# A Helical Minibinder Against a CS Domain-Containing Protein

A phenylalanine projects from a helix of our target, a CS domain-containing protein from Clupeocephala. Together with a tyrosine and several methionines, it forms a hydrophobic stripe along which another helix can lie. Our binder is a 77-residue minibinder. All structures and binding outcomes here are computed rather than measured.

Target sequence: MNKPKIVRPEESQPARAVWFDRKKYVTINFMVQRPKNVQVDIQPDKMILCCRNDTDDIFYNEFNFFDKVEINDSRERVYDRTINILLRKLKPDVAWPYLQKDSAKPNWIAVDFDNWRDWANEENDGKEEFDRYMDMMQEMSSSNKGEAPDMGDLSDSD

Starting binder: SLKAEIASYAAQIMYYMMRLNALRAELAANPGDEDIEDEIIEGEFILSMLIEDLWFAWKEYRKLKRQEKKEGKENNQ

Folding the sequences together gives this model.
């Protein structure tokens, strides 16, 4: 199906996004409250997002992917608090060290660490201990204690 | 130092986790409040950046400690 060309609005701002990489897919969540007038164009090497939130702020994002995607297996879905993008990687065994082609990271991109894994690299050593520490902080935050737990000495995993 | 950076990131993460908990409770009491929702979005994004920073500082610290052990053993000959 032919999509109309997305035109950059005269005034806009980039939506903030969190992303994570997997073997077959890259997931992006654009943080937009109750998005409306959502236009998404996913091409093999780039995507464009244009939308409004419920207070009529205008968002526009355009960037080139680190690597190419299969457009027929990629999709967007609009939710109440996010626009979810699923990109099917053309080369599923290649990890994306960045979301965008240029290594200079835009200030609107962050990694979704809750879902992030370095699935292609054994240097993810220590992730289990880090996740336990993060779980401890989450539990302490719910009890309103206010102090981060002691990390102790960091050691190599076996 | 990396250890001081790690402690700083952890403290900031704890602050934002607590702030988000309070904001979510406030939103539940005031459904649809756009100012509260905007604050939650902002806090969630900042938290994601801080967690990413903490993880990479944590990994770097572990690498340095591992290398100091290796250099210490090699230099003790």

That phenylalanine is target Phe130, and in the starting model it meets Ile51, Leu54, Trp55 and Trp58 from the binder's second helix. The binder's first helix lies over target Tyr133, Met137 and Ser141. Each candidate carries one or more mutations made on the best design so far, which we call the template.

## Charged positions along the second helix

For Glu52Phe, the predicted outcome is essentially no change in affinity. The glutamate forms a salt bridge with target Lys105 and a hydrogen bond to the Val111 backbone. Phenylalanine gives these up and rests against target Val111, Phe113 and Trp116, so nonpolar contact may roughly repay the polar loss. The template keeps Glu52.

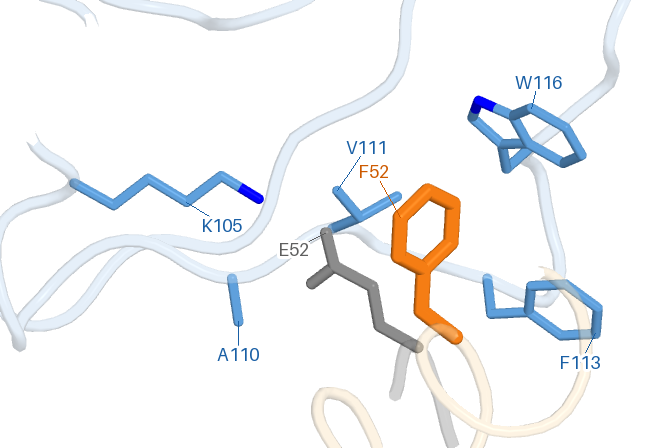
Glu52Phe, with the old side chain in gray, the new one in orange, and target residues including Lys105, Val111, Phe113 and Trp116 in blue. Dashes in these pictures mark polar contacts in a single prediction; the text counts only contacts that most of the models share.

Arg62His likely leaves complex formation unaffected, according to the prediction. Late in the second helix, the arginine only grazes target Asp125, Gly126 and nearby residues, and histidine is similarly peripheral. There seems little to gain or lose, and Arg62 stays.

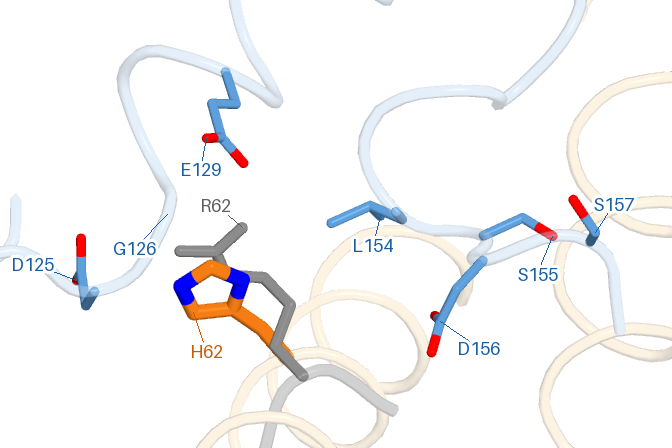
Arg62His beside target Asp125, Gly126, Glu129 and Leu154.

The Glu34Leu variant shows about the same predicted binding. Near the start of the second helix, the glutamate sits close to the like charge of target Asp54 and leans on Thr55. Leucine removes that repulsion but only brushes target Arg34 and Asp54. It is not adopted.

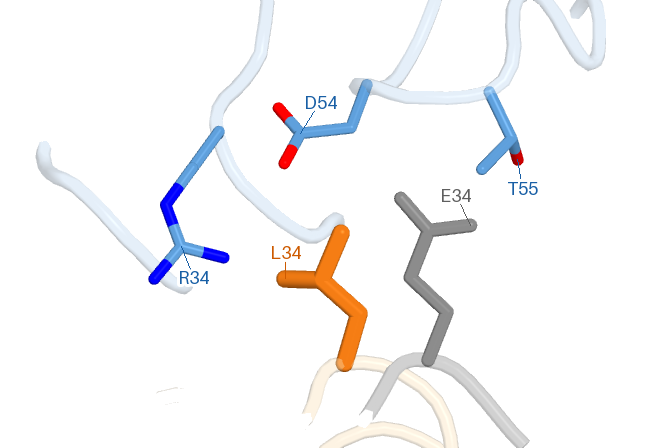
Glu34Leu with target Arg34, Asp54 and Thr55.

Glu34Thr on the binder moves predicted binding up relative to the template. Threonine also removes the charge beside target Asp54, but unlike leucine it preserves contact with Thr55. That combination may explain the gain, which comes even though binder Glu52 loses its backbone hydrogen bond to target Val111. Thr34 enters the template.

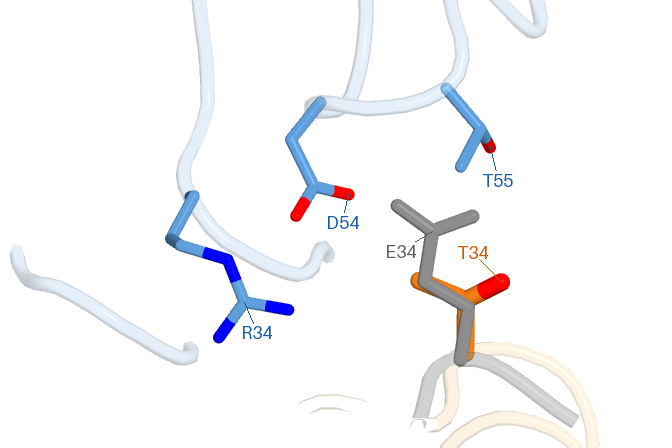
Glu34Thr with target Arg34, Asp54 and Thr55.

## The contact faces of both helices

For Met14Leu/Glu37Gln/Phe45Gln, the prediction is a loss of affinity. On the first helix, Leu14 keeps the methionine's contacts around target Met137 and Met140. On the second, Gln37 loses the salt bridge to target Arg34, and Gln45 trades a broad patch including Met31, Trp108 and Ile109 for a hydrogen bond to Asn84. The binder shifts, and we cannot blame any single mutation. None is kept.

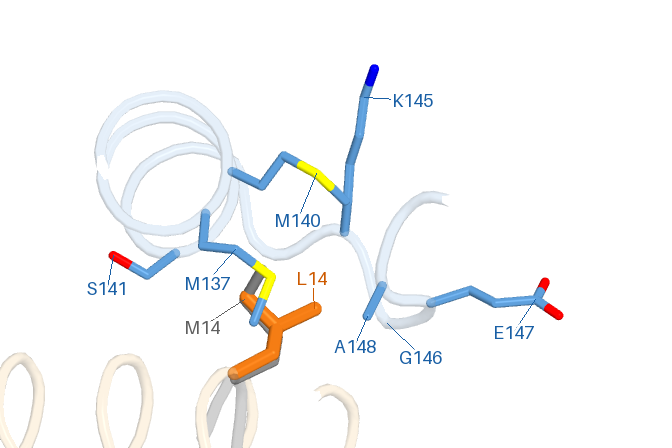
Met14Leu near target Met137, Met140 and Ser141, with the old binder laid onto the new pose.

Ala10Arg is expected to disfavor complex formation. The small first-helix alanine hardly reaches the target, whereas arginine hydrogen-bonds to target Tyr133 and the Pro149 backbone and lies against Met151. Elsewhere, binder Ile41 loses target Met31, but the contacts do not readily explain the decline. The template is unchanged.

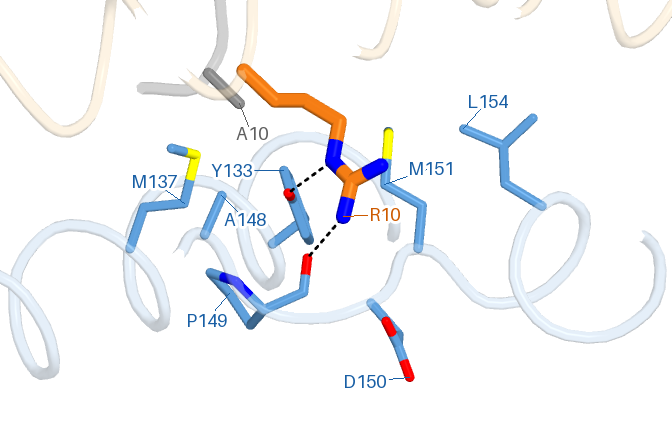
Ala10Arg among target Tyr133, Met137, Pro149 and Met151.

The Glu52Trp variant shows far poorer predicted binding. The glutamate pairs with target Lys105 and touches Val111, but with tryptophan the complex cannot be placed reliably. Since phenylalanine is tolerated here on the starting design, the larger ring is a more plausible culprit than the lost charge. Glu52 remains.

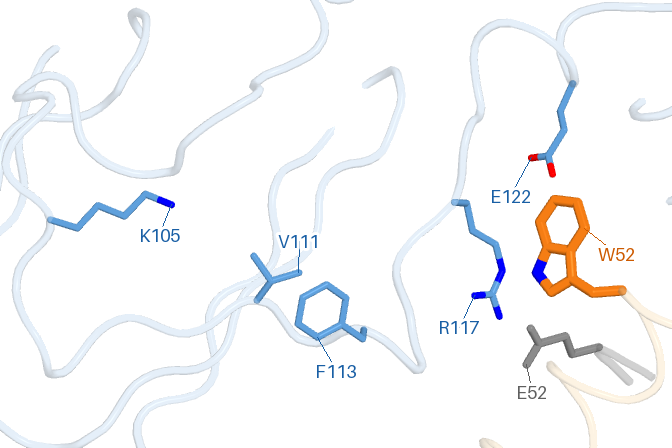
Glu52Trp with target Lys105, Val111, Phe113, Arg117 and Glu122.

## The second helix around position 45

Glu42Arg on the binder sends predicted binding far below the template's. The glutamate forms a salt bridge with target Arg16, which the new arginine scarcely contacts. Turning an attractive pair into like charges is the probable cost, and the mutation is dropped.

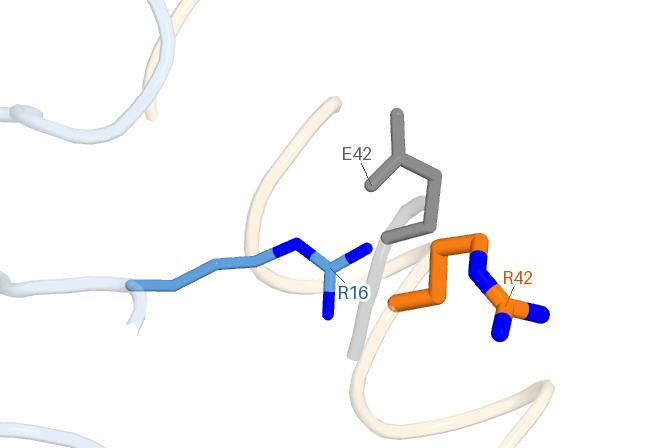
Glu42Arg beside target Arg16.

For Met49Pro, the predicted outcome is a large loss of affinity. Methionine only skims target Ala110, and proline holds no lasting contact. However, proline lacks the backbone NH that a helix needs, so it may distort this stretch. Consistent with that, binder Glu37 loses target Arg34, and binder Ile41 leaves target Met31 and Gln33. Met49 stays.

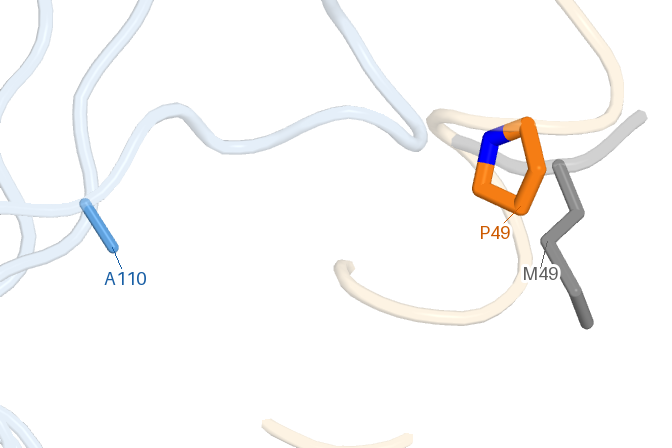
Met49Pro beside target Ala110.

Phe45Asp likely disfavors formation of the modelled complex. The ring covers target Arg16, Met31 and Asn107 through Ala110, while the short, charged aspartate finds no stable partner. The binder shifts, and its Glu37 and Ile41 lose their contacts too. We infer that the ring helps seat this part of the helix, and the template retains it.

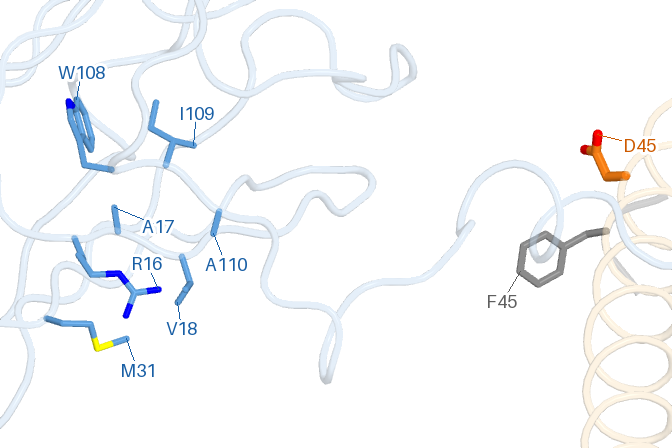
Phe45Asp with target Arg16, Met31, Trp108, Ile109 and Ala110.

The Glu37Arg/Phe45Leu/Met49Lys variant shows poorer computed binding. None of the new side chains engages the target steadily, so the bridge to target Arg34 and the ring's packing both disappear. As the pose changes, binder Glu42 also parts from target Arg16. The individual effects cannot be separated, and the template stands.

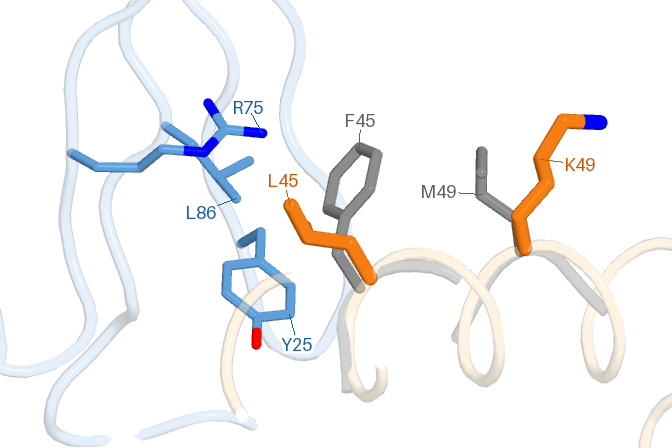
Phe45Leu and Met49Lys near target Tyr25, Arg75 and Leu86, with the old binder laid onto the new pose.

Ala10Arg/Phe45Arg/Arg62Lys on the binder brings predicted binding down from the template. Arg10 again reaches target Tyr133, Pro149 and Met151, while Arg45 keeps none of the ring's contacts and the binder moves. In this template Arg62 bridges to target Asp125 and Glu129, and lysine retains only Glu129. The result fits a cost for removing the ring, without isolating it. Nothing carries forward.

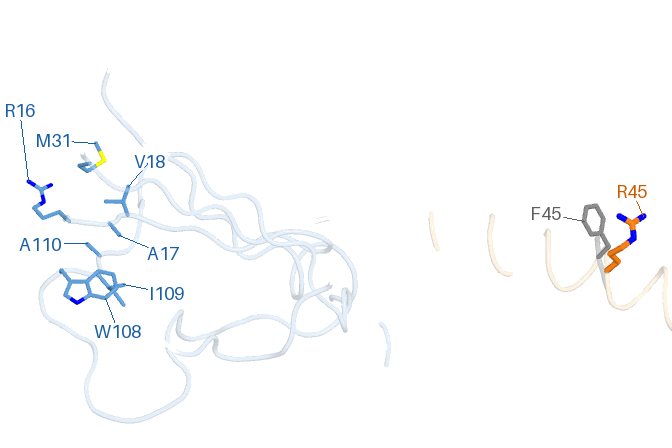
Phe45Arg with target Arg16, Met31, Trp108 and Ile109.

## The Phe130 patch and the start of the second helix

For Leu54Phe, the prediction is no real change in affinity. Leucine already sits against target Phe130 and Tyr133, and phenylalanine extends to Met134 and Met151 as well. Either hydrophobic side chain appears adequate, so touching more residues need not help. Leu54 stays.

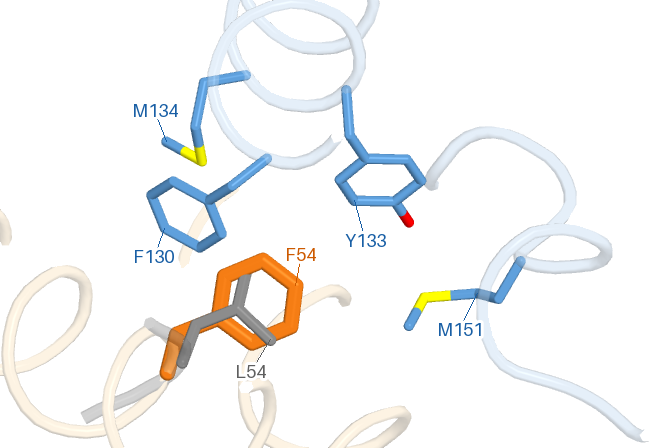
Leu54Phe among target Phe130, Tyr133, Met134 and Met151.

Glu37Arg is predicted to favor complex formation. The glutamate is attracted to target Arg34 but close to Asp54, and the arginine has no persistent target contact. Instead, the binder resettles. Its Ile41 moves from target Met31 and Gln33 to Asp73, and its Glu42 exchanges target Arg16 for a salt bridge with Arg75 and contact with Arg77. The gain plausibly comes from this new seating. Arg37, seen earlier in an unfavorable combination, joins Thr34 in the template.

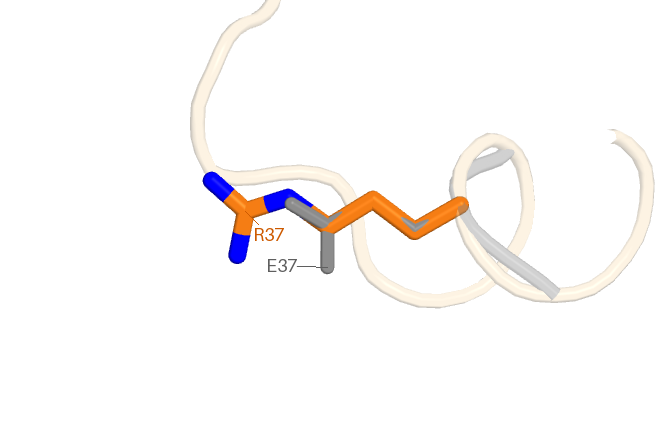
Glu37Arg, with the old binder laid onto the new pose and no target residue close enough to draw.

The Trp55Tyr variant shows roughly unchanged predicted binding. Tryptophan lies against target Gly126, Lys127 and Phe130. Tyrosine gives up Gly126 but holds the others, suggesting that a smaller aromatic ring can do the essential work. The template keeps Trp55.

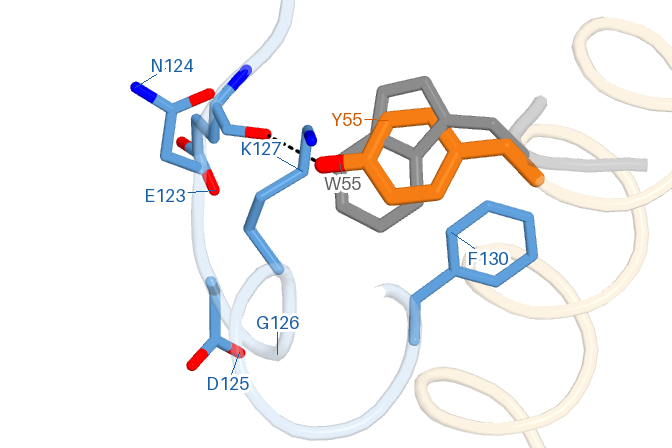
Trp55Tyr beside target Gly126, Lys127 and Phe130.

## The target's methionines and tyrosines

Met14Lys on the binder puts predicted binding far below the template's. Methionine nestles among target Met137, Met140, Ser141 and Glu147, whereas lysine retains only Met137. The pose shifts, and binder Met17 and Met18 lose contacts as well. A charged tip is probably ill suited to this methionine-rich surface, and Met14 stays.

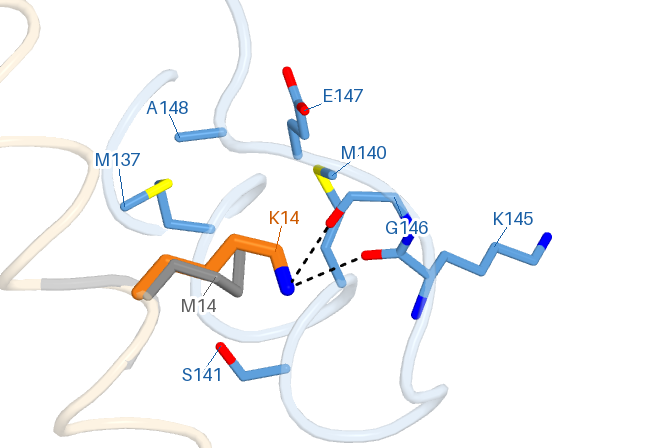
Met14Lys near target Met137, Met140, Ser141 and Glu147, with the old binder laid onto the new pose.

For Ile51Leu, the predicted outcome is a large loss of affinity. Isoleucine contacts target Phe130 and Met134, while leucine exchanges Phe130 for Phe113. The second helix returns toward its earlier seating, with binder Glu42 back at target Arg16. These side chains are isomers, so branching, rather than size, seems to matter. Ile51 is retained.

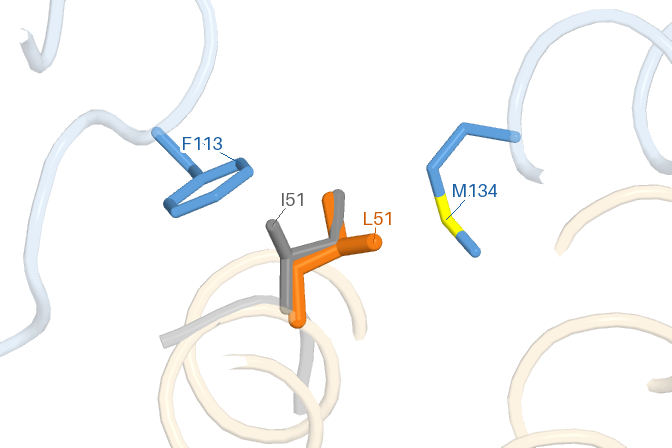
Ile51Leu near target Phe113 and Met134, with the old binder laid onto the new pose.

Ser48Asp is expected to disfavor complex formation strongly. Midway along the second helix, serine fits against target Tyr25. Aspartate instead forms a salt bridge with Lys24, while binder Ile41 loses target Asp73. Stripping water from a carboxylate in a close-fitting spot may cost more than the bridge returns. Ser48 remains.

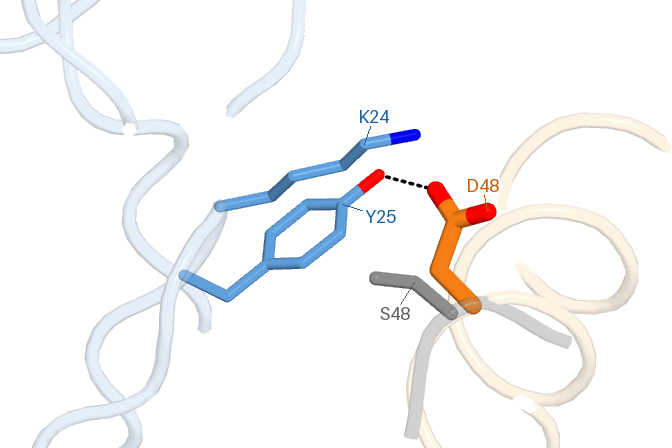
Ser48Asp beside target Lys24 and Tyr25.

The Ala10Arg/Phe45Tyr/Lys59Gln variant shows better predicted binding. Where Ala10 simply touches target Tyr133, arginine hydrogen-bonds to it and to the Pro149 backbone, and also contacts Met151. Binder Phe45 now rests on target Tyr25 and Leu86, and tyrosine preserves that packing while adding a hydrogen bond to Thr27. Farther along the second helix, Lys59 hardly reaches target Glu123, whereas glutamine bonds to the Asp125 backbone. The added hydrogen bonds may contribute together, but no mutation earns individual credit, especially as Ala10Arg alone is unfavorable on an earlier template. All three are kept.

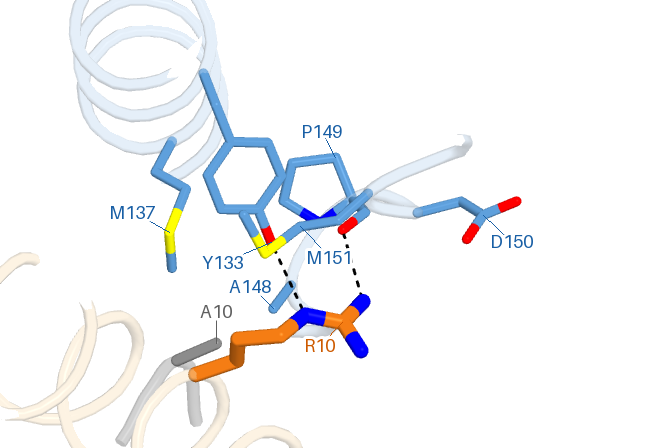
Ala10Arg with target Tyr133, Met137, Pro149 and Met151.

## The interface as a whole

The best design carries Ala10Arg/Glu34Thr/Glu37Arg/Phe45Tyr/Lys59Gln. It is predicted to bind far better than the start, and its interface is modelled with confidence.

Final binder: SLKAEIASYRAQIMYYMMRLNALRAELAANPGDTDIRDEIIEGEYILSMLIEDLWFAWQEYRKLKRQEKKEGKENNQ

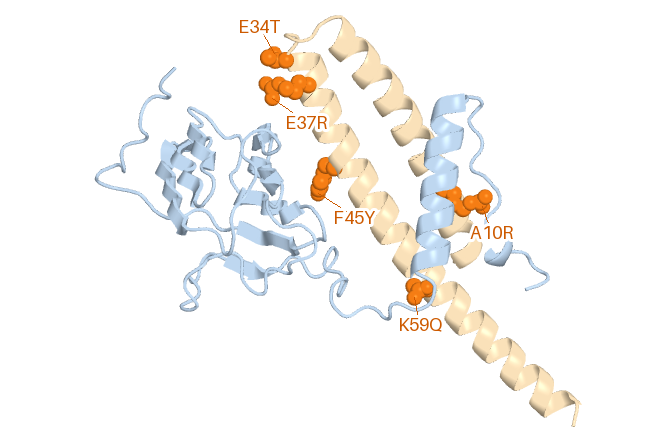
The whole final complex, with the target in pale blue, the binder in pale orange and side chains that differ from the start as orange spheres.

The predictions favor a hydrophobic core over the target helix. Binder Ile51, Leu54, Trp55 and Trp58 gather around target Phe130, while binder Ile13, Met14 and Met17 cover target Met137. Position 51 prefers isoleucine to leucine, and position 14 a nonpolar chain to lysine. Positions 54 and 55 are more forgiving, accepting phenylalanine and tyrosine respectively.

Against the target's strands, the favored binder has an acid at 42 for target Arg75 and Arg77, an aromatic ring at 45 for Tyr25 and Leu86, and a small neutral residue at 48. Threonine at 34 and arginine at 37 each improve predicted binding, although neither is among the final contacts. Arg10, Tyr45 and Gln59 supply hydrogen bonds and are supported only as a set.

The predictions argue against reversing the charge at binder position 42, removing the ring at 45, and placing lysine at 14, aspartate at 48, proline at 49 or tryptophan at 52. They favor new polar contacts that leave the hydrophobic core intact and the second helix well seated.